Minibinder designs against an Archangium STAS/SEC14 domain-containing protein

The target is a STAS/SEC14 domain-containing protein from Archangium, or possibly one domain of it.

Target sequence: MILFEDTLWPLLHLKFVGEHTPAQYEEYLTRLEKSLRRPEPCLVIIDTNVAQSVPLSHCRRQAEWCREHEALVREKVLGVAFVVNSTLARLSLNVVVQLAPMPVPYTFVSHARAAAEWAAERFSDRGLLQPSVRVRQHFGLRPVTVAAAAPWQRPVPG

Starting binder sequence: SGFYADLSKEEFIERGRGLAAELRFEELIELLADYVKKYPGDEEVHERALDAIERIFEYERRNR

Predicted structure:
Amino acid sequence: MILFEDTLWPLLHLKFVGEHTPAQYEEYLTRLEKSLRRPEPCLVIIDTNVAQSVPLSHCRRQAEWCREHEALVREKVLGVAFVVNSTLARLSLNVVVQLAPMPVPYTFVSHARAAAEWAAERFSDRGLLQPSVRVRQHFGLRPVTVAAAAPWQRPVPG
Amino acid sequence: SGFYADLSKEEFIERGRGLAAELRFEELIELLADYVKKYPGDEEVHERALDAIERIFEYERRNR
Repeated sequence: MILFEDTLWPLLHLKFVGEHTPAQYEEYLTRLEKSLRRPEPCLVIIDTNVAQSVPLSHCRRQAEWCREHEALVREKVLGVAFVVNSTLARLSLNVVVQLAPMPVPYTFVSHARAAAEWAAERFSDRGLLQPSVRVRQHFGLRPVTVAAAAPWQRPVPG
Repeated sequence: SGFYADLSKEEFIERGRGLAAELRFEELIELLADYVKKYPGDEEVHERALDAIERIFEYERRNR
């Protein structure tokens, strides 16, 4: 089963639970395309911690799909965080990504909270402060404090 | 890391088979990473690396 958690949109949290048939994977890709065609650019968390396996055929299919939709992915996906708690799986997926390079920034983390922190930082870096705050609040992360104005910074008249 | 970077293609294959036979999968993955980095456009290298990774995934699934 593949769960689309978009209650914190533009954060898209994809949970891969158990094993997945090729038909279920194709349905996931169709729904992913619909999500990416929404107006806002998004951060994607690919959460595999409860998956039974990471089939290489699905990795190949995802890479093929990304090439077919490269312009959409580059425009709409600000980054991808992979949640993988198996050392062998994480190291193996690192090799797979070298063979099929991601067109967007990505990271590997061991748990969803770390993925959320990475996503919130990327939202902030892109000036999407409300999504960053919402993600931090939902996952119980430290708030981002606005740095005090530097001493050399001049006030801008209104 | 580059630990295996000085191996020839034949040495990569031979060493990889040895590591796989001994179930030394973390070392095998490190070798595969160096192998694909050294031959980035080589389809045979890529397919061998993916086949090895598939075997690692199958082993991990059976032994969880």

Every structure and outcome here comes from computational prediction, not from measurement.

Design 1. F57→L, in binder helix 3, is predicted to be advantageous relative to the starting design. F57 lies against target A89, S92 and L93. The smaller leucine keeps A89 and S92 but gives up L93, while binder E60 gains contact with target L88. Removing the ring may let this end of the helix settle more comfortably. This design becomes the parent, the running best on which further replacements are made.

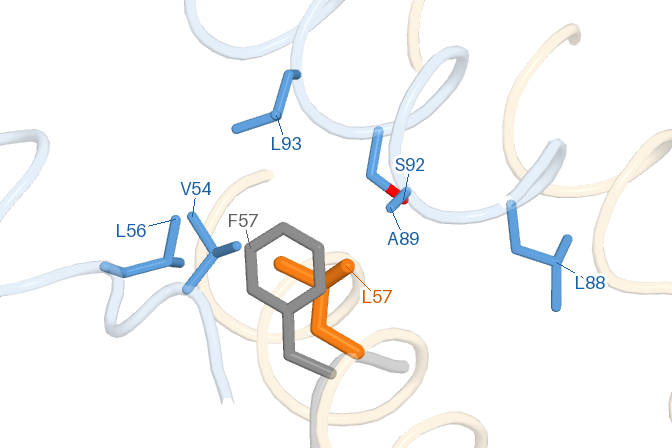
F57→L is shown near target A89, S92 and L93, with the old side chain in gray, the new one in orange and target residues in blue. Each close-up shows one of several predicted models, with close polar atoms joined by dashes; the text counts only contacts that most of the models share.

Design 2. I29→V, in binder helix 2, is predicted to be tolerated, with essentially no change in binding. Isoleucine touches target L91 and S92, whereas valine, one carbon smaller, reaches only L91. The contact with S92 therefore seems to contribute little in this arrangement. The parent keeps I29.

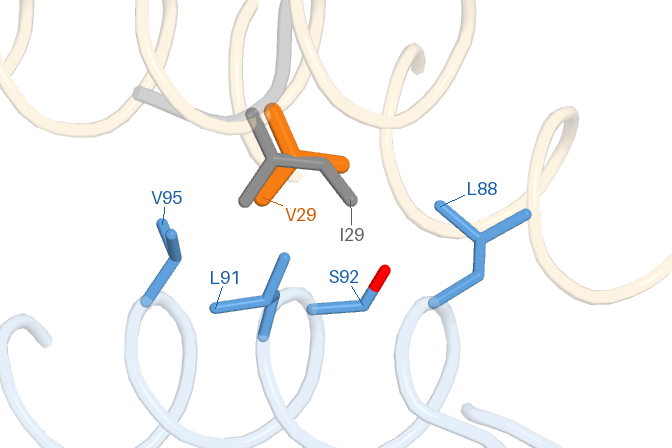
I29→V is shown beside target L88, L91, S92 and V95.

Design 3. H46→Y, in binder helix 3, is expected to reduce affinity sharply. H46 rests against target L99 in the parent, but the variant cannot be placed reliably on the target, so the tyrosine's contacts are unknown. The larger ring may be hard to accommodate as this parent sits on the target. The replacement is not kept.

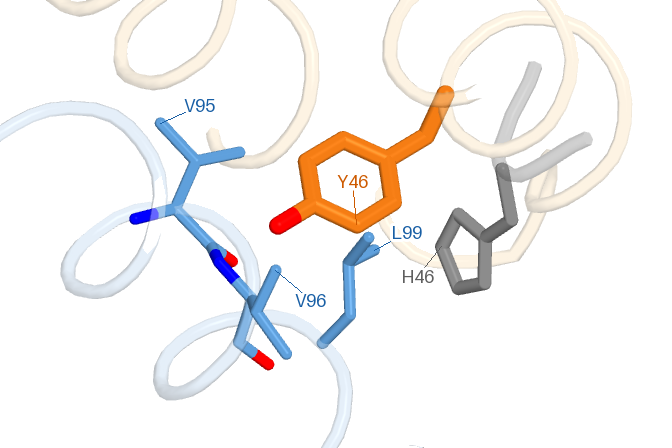
H46→Y is laid onto the parent's pose, near target V95, V96 and L99.

Design 4. E60→Q, toward the end of binder helix 3, is predicted to diminish binding. Both side chains touch target L88, but only glutamate hydrogen-bonds to target S86. A charged carboxylate generally accepts a hydroxyl's hydrogen bond more strongly than a neutral amide does, and losing that bond is a plausible cost. A new contact between binder E26 and target T87 apparently does not compensate. The parent stands.

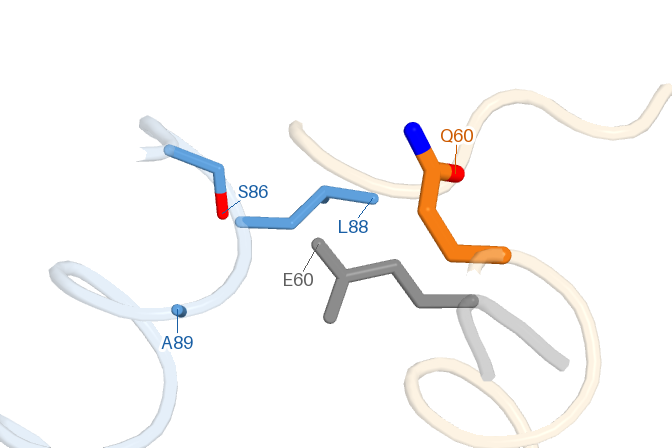
E60→Q is shown with target S86, L88 and A89.

Design 5. H46→Y/L57→E, both in binder helix 3, is expected to enhance affinity. The binder shifts on the target. Y46 keeps histidine's contact with target L99 and adds packing and a hydrogen bond with Q98. Binder position 57 leaves target A89 and S92 for P55 and L56, where the glutamate hydrogen-bonds to the L56 backbone, as a leucine side chain cannot. Binder I29, L32 and L50 pick up target T87, L91 and V95, respectively, while binder F25, E26 and V36 lose target L88, L91 and L99. Only L57→E separates this sequence from design 3, so glutamate makes the difference when Y46 is present, perhaps by anchoring a pose with room for the tyrosine. Both replacements enter the parent.

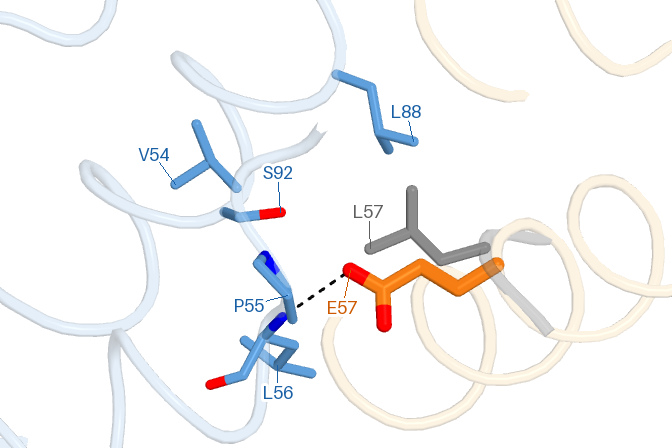
L57→E is shown near target V54, P55 and L56, with the old binder laid onto the new pose.

Design 6. E43→R, in binder helix 3, leaves predicted affinity about the same. Glutamate only grazes target L99, while arginine lies against it, and binder E47 also gains contact with that leucine. Neither the extra packing nor the charge reversal has a clear net effect, which suggests a permissive position at the rim of the interface. The parent retains E43.

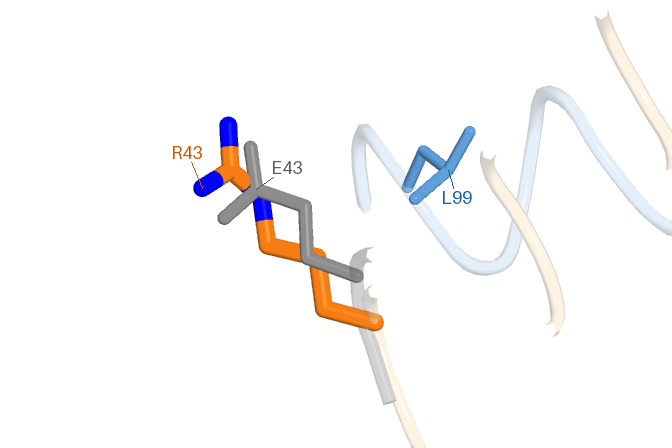
E43→R is shown next to target L99.

Design 7. I29→Y/Y46→W, in binder helices 2 and 3, is predicted to be severely damaging. In the parent, I29 meets target T87 and L88, and Y46 lies along target Q98 and L99, hydrogen-bonding to Q98. The variant yields no dependable model of the complex. Both replacements add bulk, and tryptophan also removes the tyrosine hydroxyl, so either could be responsible. Neither is carried forward.

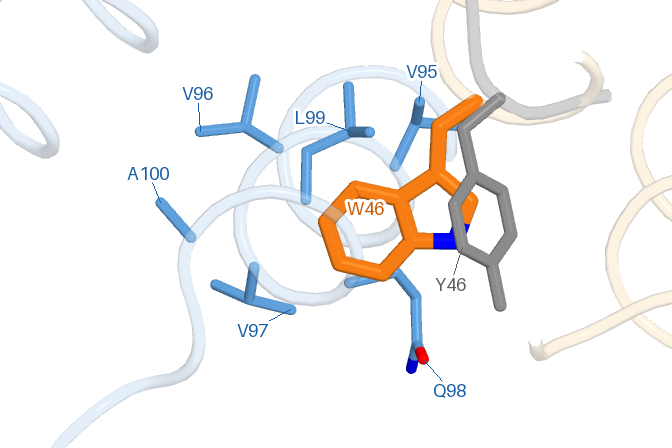
Y46→W is laid onto the parent's pose, beside target V95, Q98 and L99.

Design 8. With I29→A/I53→Y, in binder helices 2 and 3, affinity is expected to fall steeply. The parent's I53 sits among target L56, L88 and L91, a nonpolar patch suited to an aliphatic side chain, and I29 covers neighboring target T87 and L88. The variant's placement is uncertain. Alanine may leave a gap while tyrosine crowds the leucines, but these effects cannot be separated. Both isoleucines stay in the parent.

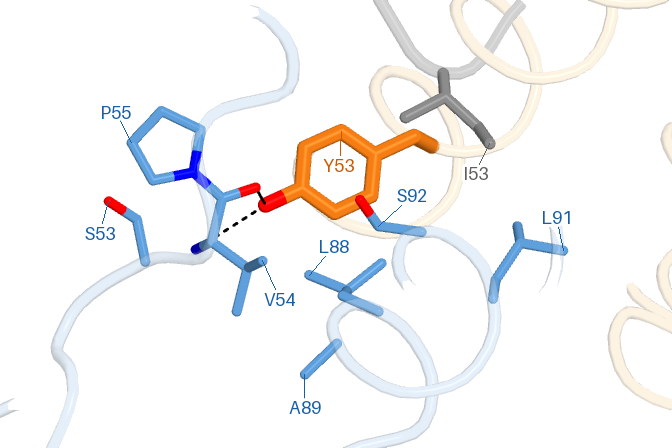
I53→Y is shown with target P55, L88, L91 and S92.

Design 9. I29→L/Y46→F/E57→D, spanning binder helices 2 and 3, is predicted to diminish binding greatly. No trustworthy pose emerges, leaving only the parent's contacts as a guide. Leucine changes the branching next to target T87 and L88, phenylalanine lacks the hydroxyl for a hydrogen bond to target Q98, and aspartate may be too short to reach the target L56 backbone. Each replacement looks conservative, yet any of them, or their sum, could explain the loss. The parent is unchanged.

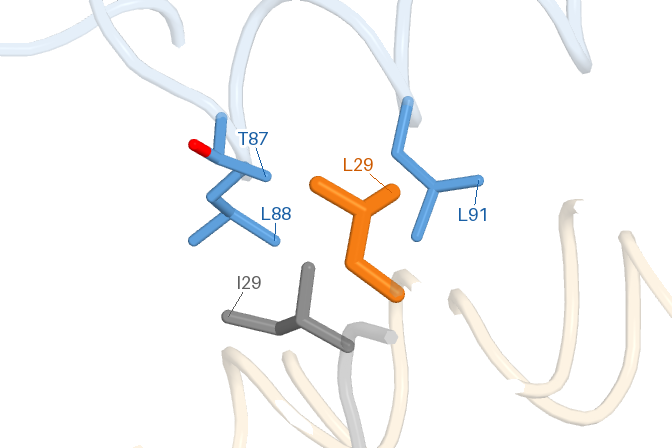
I29→L is laid onto the parent's pose, near target T87, L88 and L91.

Design 10. A33→G/I56→M/E57→M, also in binder helices 2 and 3, is expected to reduce affinity substantially. In the parent, A33 just brushes target L91, I56 touches target L88, and E57 holds the target L56 backbone. The variant's contacts cannot be assigned with confidence. Glycine tends to loosen helices, methionine is more flexible than isoleucine, and M57 cannot reproduce the carboxylate's hydrogen bond. All are possible causes, and the set is dropped.

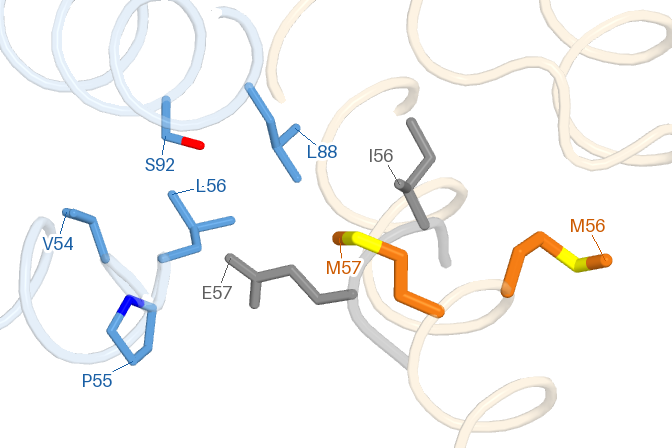
I56→M/E57→M is laid onto the parent's pose, with target P55, L56 and L88.

Design 11. R48→Q, in binder helix 3, is predicted to boost binding. Neither residue makes a persistent contact with the target, although nearby binder E43 and E47 now both lie against target L99. The effect may be indirect, through charge or helix positioning. Similar packing on L99 brings no predicted gain in design 6, so the contacts do not really explain this result. Q48 joins the parent.

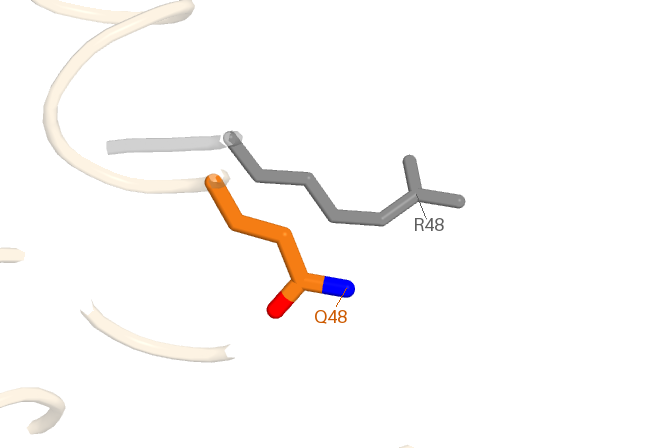
R48→Q is shown with no target residue close enough to be drawn.

Design 12. E30→L/E43→R/E60→Q, across binder helices 2 and 3, is predicted to be advantageous. L30 and Q60 make glancing contact with target T87 and L88, respectively, where the glutamates have no lasting partners, and R43 touches target L99 as E43 does. These small differences explain little, though removing negative charge around a largely nonpolar site may help. No single replacement can take the credit. E60 no longer bonds to target S86 in this parent, which may be why Q60 is acceptable here, unlike in design 4. All three replacements pass into the parent.

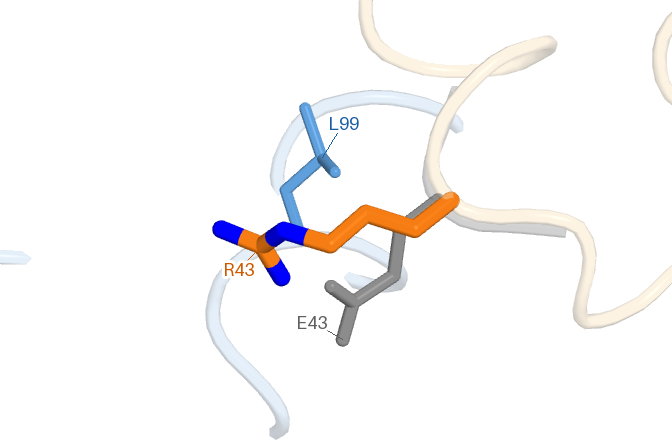
E43→R is shown alongside target L99.

Design 13. E10→D/A33→F/Y46→H, one in each binder helix, is predicted to be tolerated, with no clear gain or loss. Position 10 stays away from the target. F33 reaches target R90 and L91, where alanine only skims L91, and H46 preserves tyrosine's packing with target V95, Q98 and L99. Binder A49 and I56 gain target V95 and L88, respectively, while binder E47 loses target L99. Tyrosine thus seems dispensable at 46 in this combination, although gains and losses could be cancelling. The parent remains design 12.

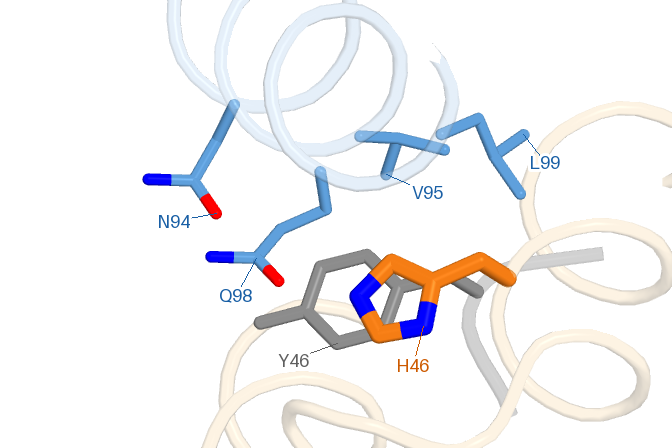
Y46→H is shown with target N94, V95, Q98 and L99.

Design 14. For I53→F, in binder helix 3, the prediction is a large loss of affinity. Isoleucine contacts target L56, L88, L91 and V95. Phenylalanine keeps L88 and L91 but exchanges L56 and V95 for S92. Binder I29, L32 and L50 also lose target T87, L91 and L99, respectively. New contacts elsewhere, including a salt bridge from binder E47 to target R60, apparently cannot make up for this. The rigid ring probably fits the hydrophobic center poorly and disturbs its neighbors. The parent keeps I53.

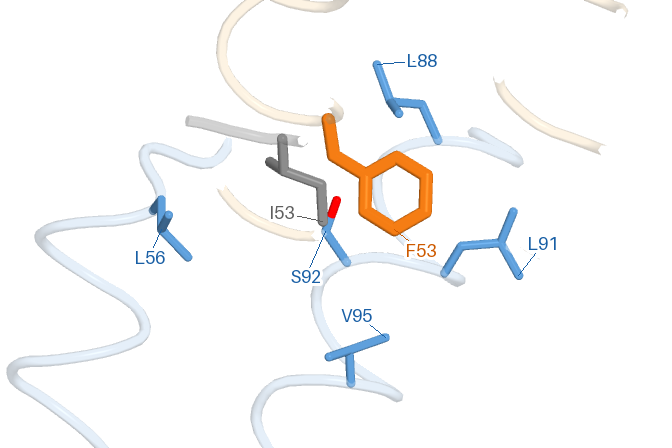
I53→F is shown among target L56, L88, L91, S92 and V95.

Design 15. I29→L/Y46→H/E57→F, in binder helices 2 and 3, is predicted to be highly damaging. The binder moves, and F57 touches target S92 in place of glutamate's packing on P55 and L56 and its backbone hydrogen bond. H46 retains only target L99, and L29 trades target T87 for L91 and S92 while keeping L88. Binder R43 and E47 both lose target L99. Since H46 is tolerated in design 13, suspicion falls more on the lost E57 anchor or on L29, but neither is tested alone here. The parent stands.

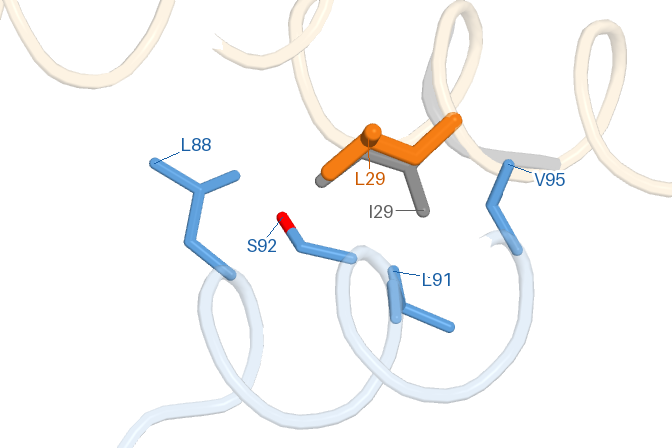
I29→L is shown near target L88, L91, S92 and V95, with the old binder laid onto the new pose.

Design 16. E54→V, in binder helix 3, is expected to reduce affinity markedly. Glutamate lies against target L56 and forms a salt bridge with target R60. Valine, short and uncharged, cannot pair with R60 and scarcely reaches L56. The pose also shifts, and binder I53 loses target L88. Glutamate's reach and charge probably both help to position the helix. The replacement is not adopted.

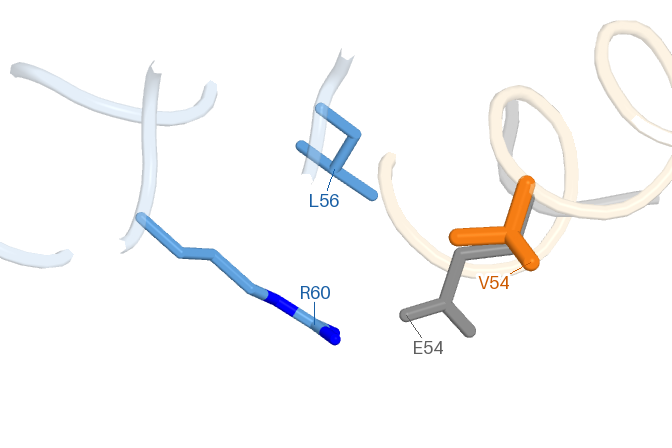
E54→V is shown with target L56 and R60.

Design 12 is the best overall. It differs from the start by E30→L/E43→R/H46→Y/R48→Q/F57→E/E60→Q, is predicted to bind far better, and has a confidently modelled interface.

Final binder sequence: SGFYADLSKEEFIERGRGLAAELRFEELILLLADYVKKYPGDREVYEQALDAIERIEEYQRRNR

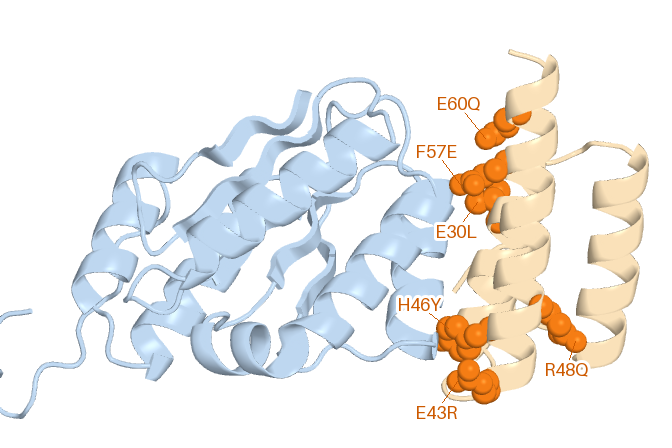
The whole final complex is shown with the target in pale blue, the binder in pale orange and the side chains that differ from the start as orange spheres.

The predictions favor a binder that covers the target's nonpolar surface of L56, L88, L91, V95 and L99 largely with aliphatic side chains. Binder helix 3 carries most of the interface, with I53 at the center and L50 spanning target L56, R60, V95 and L99. From helix 2, I29 meets target T87 and L88, and L32 meets target L91. Beside this core, the models favor glutamates with specific partners: binder E54 for target R60, and binder E57 for the target L56 backbone. Binder position 46 suits a ring against target V95, Q98 and L99, with tyrosine favored only alongside E57 and histidine tolerated in one combination. At the periphery, binder position 43 accepts either charge, and the predictions favor Q48 and the group of L30, R43 and Q60, for reasons the contacts leave unclear.

The clearest things to avoid, according to the predictions, are an aromatic ring at binder position 53 and a short nonpolar residue at 54. Replacing E57, putting leucine, alanine or tyrosine at 29, or putting tryptophan at 46 is also disfavored, though that evidence comes only from combined replacements.